Researcher: The target is a bacterial anti-sigma factor antagonist.

Target sequence: MAVFQYSSTKHGGVTVIHIGGSLDAETSPKFDSKIKGEIDKGARKIVCNMAHLDYIASAGLGVLIAANDILSKQGGEIRLSAMNEKIKKIFKLLGFIRLFKLFESDQKAIDSFKGL

Starting binder: EREKLEEEFAREMEEIQEEVKGLSREEIRENVKEIAKKVKKILEKYKKKGLADLFDDFGGAFPLPLEANDGYEMVLFLYEDGSVKLSPPVRINQ

Folding the sequences together gives this model.
Amino acid sequence: MAVFQYSSTKHGGVTVIHIGGSLDAETSPKFDSKIKGEIDKGARKIVCNMAHLDYIASAGLGVLIAANDILSKQGGEIRLSAMNEKIKKIFKLLGFIRLFKLFESDQKAIDSFKGL
Amino acid sequence: EREKLEEEFAREMEEIQEEVKGLSREEIRENVKEIAKKVKKILEKYKKKGLADLFDDFGGAFPLPLEANDGYEMVLFLYEDGSVKLSPPVRINQ
Repeated sequence: MAVFQYSSTKHGGVTVIHIGGSLDAETSPKFDSKIKGEIDKGARKIVCNMAHLDYIASAGLGVLIAANDILSKQGGEIRLSAMNEKIKKIFKLLGFIRLFKLFESDQKAIDSFKGL
Repeated sequence: EREKLEEEFAREMEEIQEEVKGLSREEIRENVKEIAKKVKKILEKYKKKGLADLFDDFGGAFPLPLEANDGYEMVLFLYEDGSVKLSPPVRINQ
């Protein structure tokens, strides 16, 4: 059975989400529910830390894309942090690295929202 | 061998992406079924060559980013039942 971990914290005006384990067809609905809940509660600047994410299927990518679309209409954005080399290879292989701003750490991603 | 096969797969997908760069967002939407047909052929070819587990990484729908000629990008999602969906466009340089 796939394992999915989710936690969130606030850092000033930025919501930092940590996801771990696997994002697949079984676990992505939980991720979708959780991140939309953050948006419903007013989150607009989101950092999604992927340091402990071992696997991401198209369902998980679709959650990120859909959430980013919702946020863009509200003046917000999702930025990604700490993507491991395995997932980064897949993103580069198919050209997804350009869809999201990627940062080496949460702090760099948080700082990137300054001036918005 | 596996790495070489992955590079060949990526090159064939890039050819589709390069062909699409000459199209507007509206033209991509109008031709999405033909684009999806080409993507499906490549997926089936490389599943037979041993990359099926790579495509299982995307579970149920294969995503391919497509850059339009106006600097926007859309993601094509090709589902196992043959249906296709395009994501909302995102401006790359924003």

Modeller: All structures and outcomes here are computed from predictions of the interface, not measured.

Researcher: The first round makes four binder changes: E6D, D57F, P63V and P88H. Helix residue E6 forms a salt bridge with target K89, and D57 hydrogen-bonds to target Y55 and A57. Strand residue P63 rests on target S58, L61 and F96, and loop residue P88 on D69. Does the set favour binding or disfavour it?

Modeller: Neither, the prediction suggests, so the starting design remains the baseline. V63 keeps proline's partners, as suits a similarly small nonpolar residue. The other three lose their contacts, and why that costs so little is unclear.

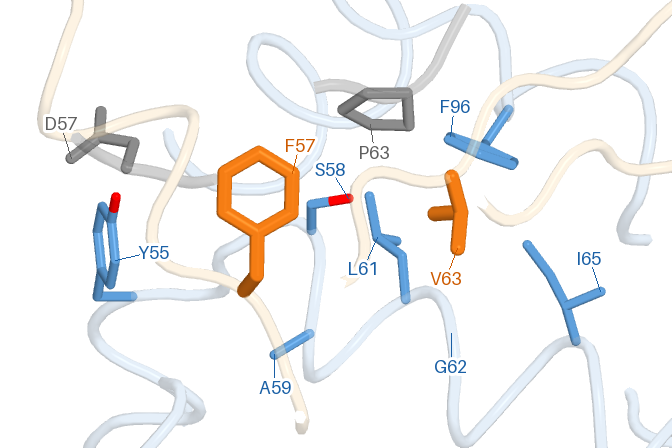
P63V and D57F near target Y55, S58, L61 and F96, with old side chains gray, new ones orange and target residues blue. These views use one predicted model apiece and draw its polar contacts as dashes; the text goes by what most predictions agree on, which may be fewer bonds.

Researcher: Y79, in the binder's second strand, has no consistent target contact. If the baseline acquires Y79R, which way does binding move?

Modeller: Probably nowhere, so we leave it out. Arginine only grazes target S58. Gains elsewhere, including binder F77 against target L61, may offset lost hydrogen bonds to target Y55 and S58.

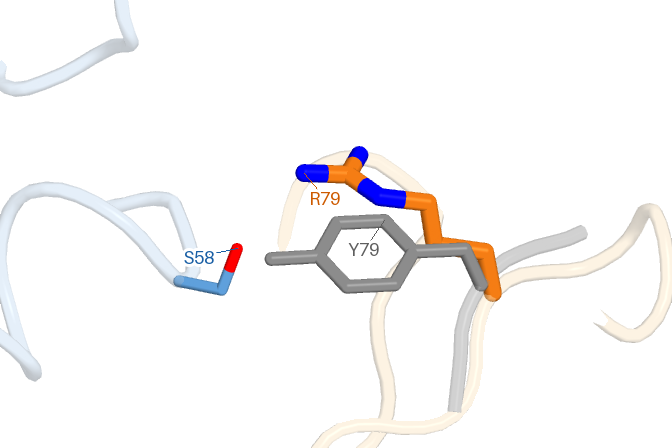
Y79R beside target S58, with the old binder laid onto the new pose.

Researcher: F58, in the binder's third helix, hydrogen-bonds to target S58 and nestles against I90 and L94. Would F58M bind better or worse?

Modeller: About the same in the prediction, and it isn't kept. Methionine loses target I90 but retains L94 and one hydrogen bond to S58. A flexible hydrophobic chain seems an adequate substitute for the ring.

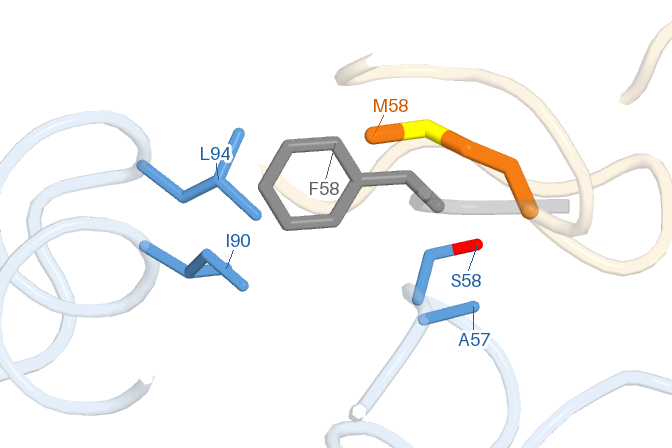
F58M with target S58, I90 and L94.

Researcher: V75, in the second strand, touches target I65 and F96. Does V75Y favour binding?

Modeller: It appears neutral, so valine stays. Tyrosine keeps both partners and reaches target L99, while binder F9 loses target L94. There seems to be room for a ring, but no net reward.

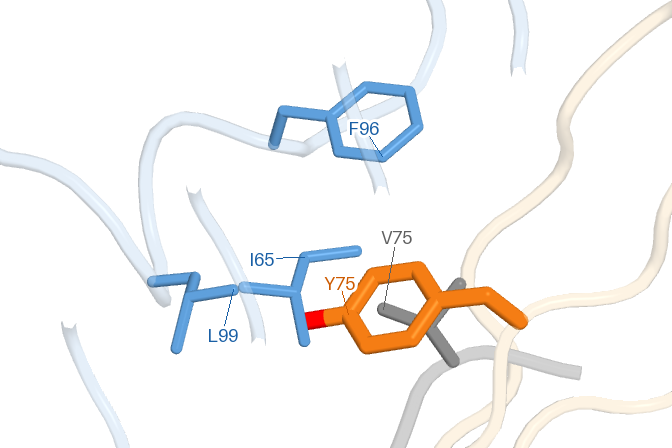
V75Y with target I65, F96 and L99.

Researcher: P65, in the first strand, lies against target L94, G95 and F96. Where does P65E take binding?

Modeller: Downward, most likely, and it is dropped. The binder no longer has a reliable placement, so I can't describe new contacts. Burying a charge against this hydrophobic patch is probably costly, and proline's backbone restraint goes too.

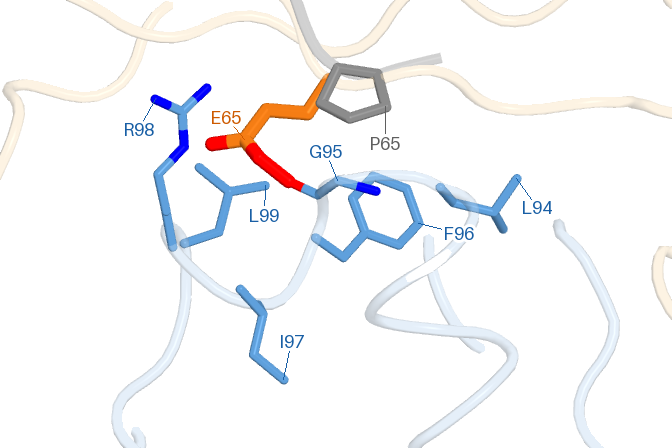
P65E near target L94, G95 and F96.

Researcher: Would E6G, at the first-helix glutamate that pairs with target K89, bind better or worse?

Modeller: Worse, by prediction, with an uncertain pose, so E6 stays. Glycine cannot make the salt bridge, but the set containing E6D also lost it without a net cost. Glycine's tendency to loosen helices may therefore contribute.

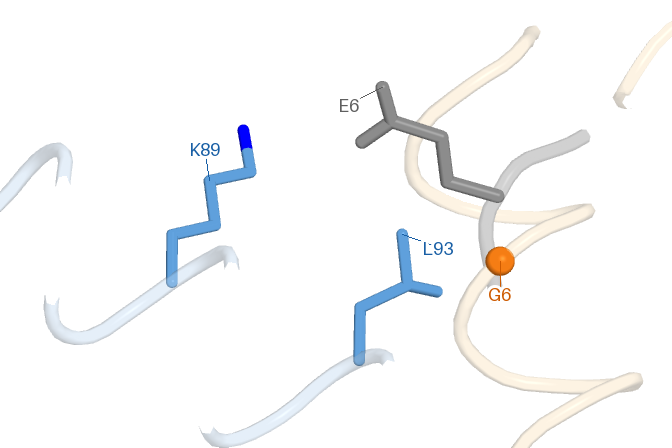
E6G near target K89 and L93.

Researcher: A61, in the first strand, hydrogen-bonds through its backbone to target S58. Does A61S help or hurt?

Modeller: Neither, it seems, and the baseline stands. Serine also hydrogen-bonds to target S58, so one small residue probably does the other's job.

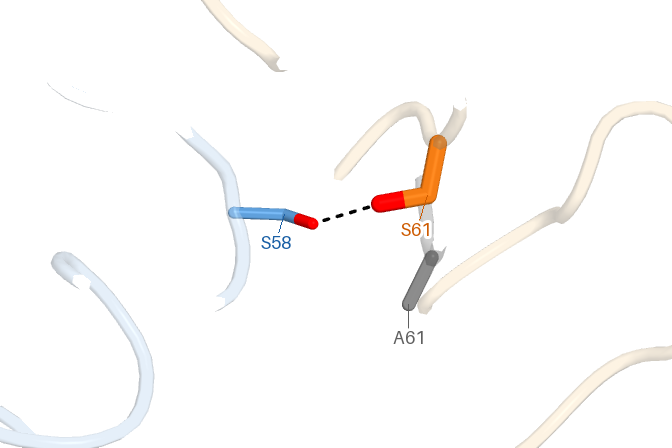
A61S beside target S58.

Researcher: D57, in the third helix, touches target Y55 and makes backbone hydrogen bonds with it and A57. Which way does D57Q move binding?

Modeller: Upward, most likely, and this becomes the baseline. Glutamine keeps the Y55 contacts, trades the A57 bond for one to the backbone of target I56, and reaches I90. Its longer, uncharged side chain plausibly suits a spot where polar backbone borders hydrophobic surface.

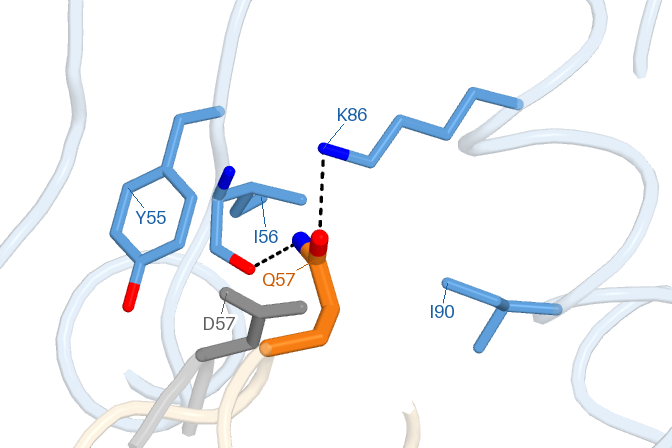
D57Q with target Y55, I56 and I90.

Researcher: Next come Q17E, E67Y, E73Q and P89E. Helix residue Q17 hydrogen-bonds to the backbone of target L94. On the strands, E67 grazes target R98, while E73 forms a salt bridge with it and touches L99. Loop residue P89 brushes target D69. Better or worse?

Modeller: Predicted worse, so none is kept. Y67 lies against target R98 and bonds to the L99 backbone, but Q73 loses the salt bridge and E17 the hydrogen bond. Glutamate cannot donate to a backbone carbonyl as glutamine can, and E89 puts a like charge near target D69. Any of these could contribute.

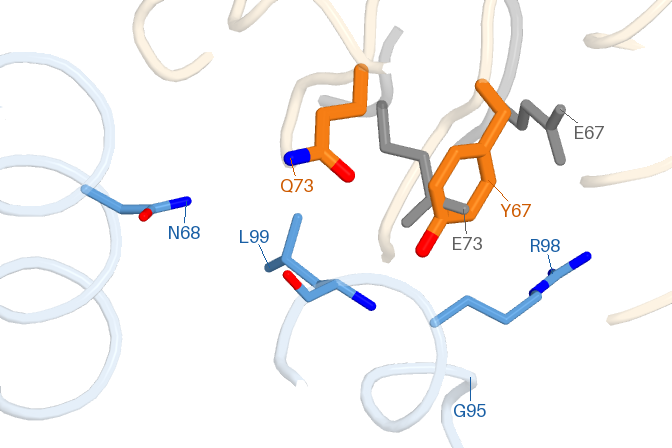
E73Q and E67Y near target R98 and L99.

Researcher: What about F58L, A61G, F62S and I92V? Binder F58 and A61 hydrogen-bond to target S58, F58 and strand residue F62 both touch target L94, and loop residue I92 skims R98. Does the set favour binding?

Modeller: The prediction disfavours it, and we discard it. L58 still touches target I90 and L94, but both positions lose their bonds to S58, binder S62 leaves L94, and V92 has no regular partner. Shrinking four side chains probably leaves the surface poorly filled, though no single change can be blamed.

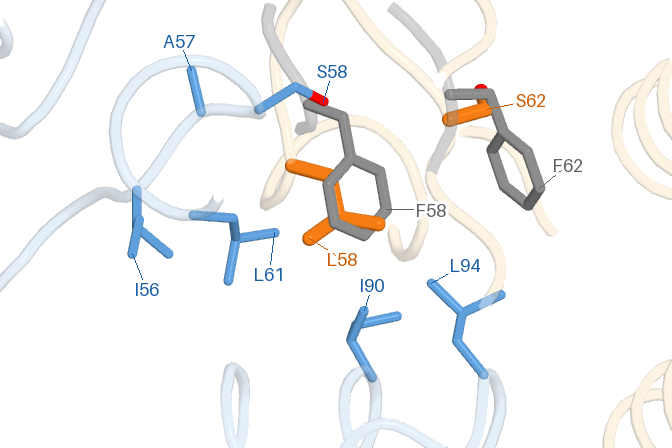
F58L and F62S near target S58, I90 and L94.

Researcher: Now M13L, V20T, E73A and V90L. M13 and V20, in the first helix, have no lasting target contact. E73 pairs with target R98 and touches L99, while loop residue V90 grazes target I65, N68 and L99. Where does binding go?

Modeller: Sharply upward in the prediction, and all four enter the baseline. L90 settles against target I65 and F100, L13 brushes L94, T20 makes no regular contact, and A73 gives up the salt bridge. Binder P65 gains target L99, and binder N93 gains R98. The sheet and its loop may fit this hydrophobic edge more snugly, but the credit belongs to the set.

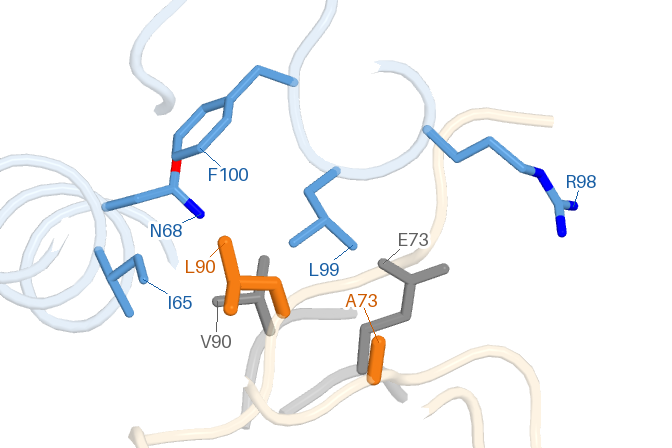
V90L and E73A near target I65, R98, L99 and F100.

Researcher: With L90 against target I65 and F100, would L90F bind better or worse?

Modeller: Worse, as modelled, so leucine stays. The ring touches target I65 and L99 but leaves F100, while binder S87 loses target I65 and binder N93 loses R98. A bulky, rigid side chain may unseat the surrounding loop.

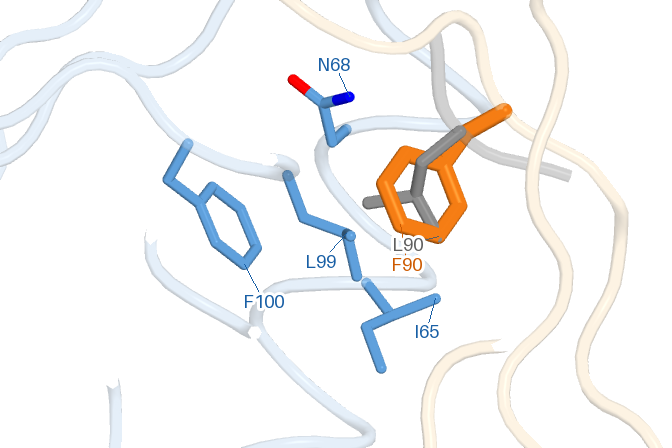
L90F with target I65, L99 and F100.

Researcher: Consider L13Y, P65V, V75F and I92W. L13 brushes target L94, P65 touches target L94, F96 and L99, V75 meets target I65 and F96, and I92 rests on target R98. Favourable or not?

Modeller: Strongly unfavourable in the prediction, and all are dropped. Y13 hydrogen-bonds to the backbone of target L94, F75 adds target L61 and L99, and W92 adds L99. However, V65 leaves target L94, binder Q17 loses its bond there, and binder A10 loses L93. Three new rings may crowd the interface, or the strand may need its proline; the contacts don't settle it.

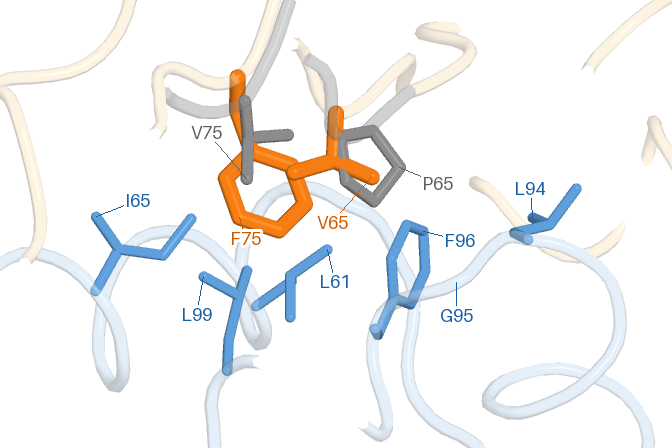
P65V and V75F near target I65, L94, F96 and L99.

Researcher: Then E3Y, E6K, Q57R and P88G. Helix residue E3 has no regular partner, E6 pairs with target K89, Q57 engages target Y55 and I90, and P88 touches target D69. Which way does binding move?

Modeller: Downward, most likely, so the baseline holds. Y3 finds no partner, K6 loses the salt bridge, R57 keeps target Y55 but loses I90, and G88 only skims D69. Lysine near target K89 and a floppier loop are both plausible costs.

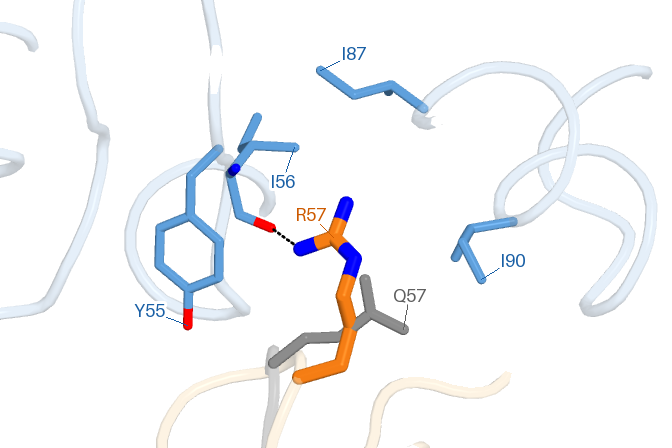
Q57R with target Y55, I56 and I90.

Researcher: L90V restores the original valine where leucine meets target I65 and F100. Better or worse?

Modeller: Neither; predicted binding is about the same, and L90 stays. Valine touches target I65 and L99 instead. The F100 contact thus looks dispensable, and the earlier large gain probably owes more to M13L, V20T or E73A, alone or together.

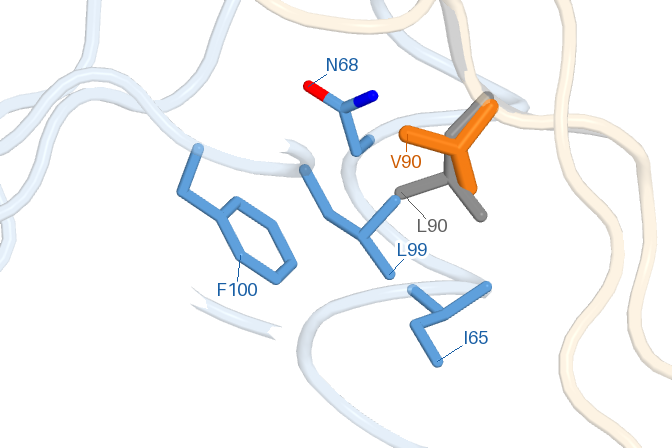
L90V with target I65, L99 and F100.

Researcher: G59, in the loop after the third helix, lightly touches target Y55 and A57. Does G59I favour binding?

Modeller: It is predicted to disfavour it heavily, so glycine stays. Isoleucine meets target S58 and F96, but the binder shifts, losing its contact with target L93 and hydrogen bonds to L94 and Y55. This turn probably needs glycine's small size or backbone freedom.

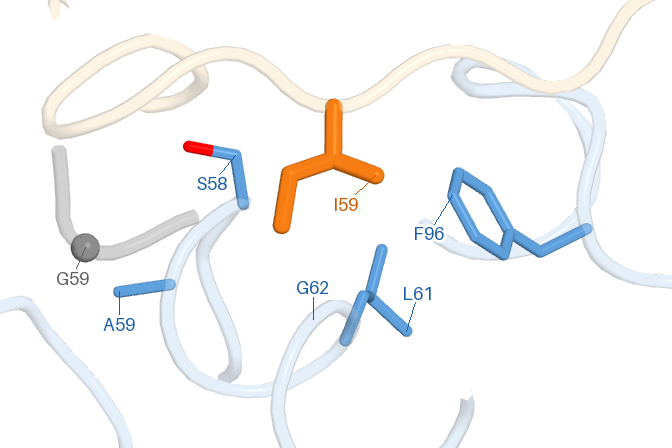
G59I near target S58 and F96, with the old binder laid onto the new pose.

Researcher: Take Q57V, F62L, V75F and F77W. Q57 engages target Y55 and I90, and F62 touches target L94. On the second strand, V75 meets target I65 and F96, and F77 meets target S58 and I65. Where does binding go?

Modeller: Far downward, most likely, and the set is rejected. L62 keeps target L94 and F75 adds L99, but V57 loses the Y55 bond and W77 only grazes target G62 and I65. Binder F58 also loses its backbone bond to target S58. Weaker anchoring and crowding in the sheet could both contribute.

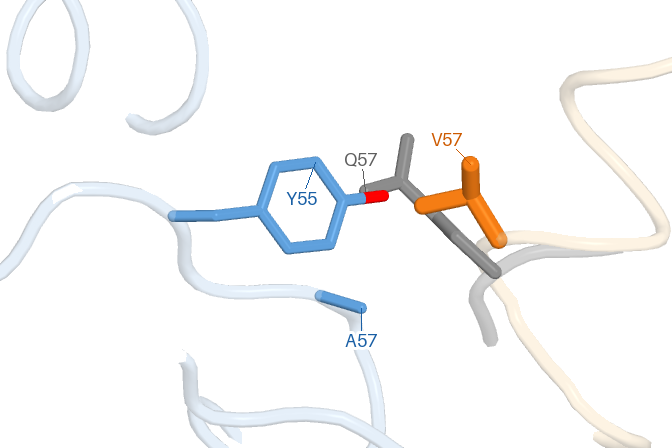
Q57V near target Y55 and A57, with the old binder laid onto the new pose.

Researcher: Which design comes out best overall?

Modeller: The one carrying M13L, V20T, D57Q, E73A and V90L. It has a confidently predicted interface and is expected to bind far better than the start.

Final binder: EREKLEEEFARELEEIQEETKGLSREEIRENVKEIAKKVKKILEKYKKKGLADLFDQFGGAFPLPLEANDGYAMVLFLYEDGSVKLSPPLRINQ

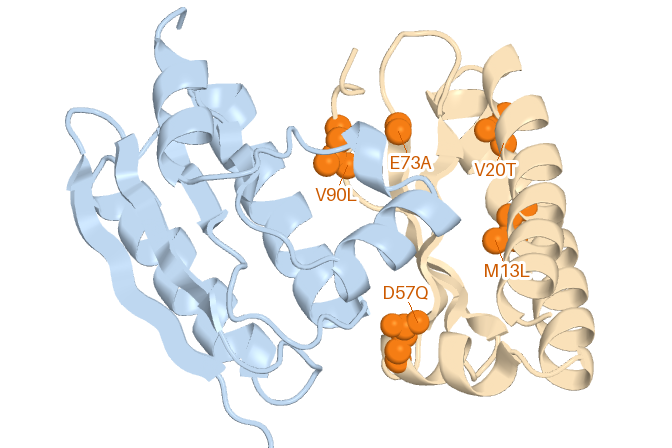
The whole final complex, with the target pale blue, the binder pale orange and side chains that differ from the start as orange spheres.

Researcher: What does this target want from a binder?

Modeller: The predictions favour hydrophobic cover for target L61, I65, I90, L94, F96 and L99, supplied by binder F58, F62, P63, P65, V75, F77 and L90. Methionine is tolerated at 58, tyrosine at 75 and valine at 90.

Around that patch, they favour uncharged glutamine at binder 57 beside target Y55, and backbone bonds from binder 58 and 61 to target S58. The best design also keeps Q17 bonded to target L94, E6 paired with target K89 and E67 with target R98. The E73 salt bridge is expendable, at least alongside the accompanying changes.

They disfavour glutamate at binder 65, glycine at 6, phenylalanine at 90 and isoleucine in place of G59. Sets adding several large rings also fare poorly, so fit appears to matter more than extra bulk.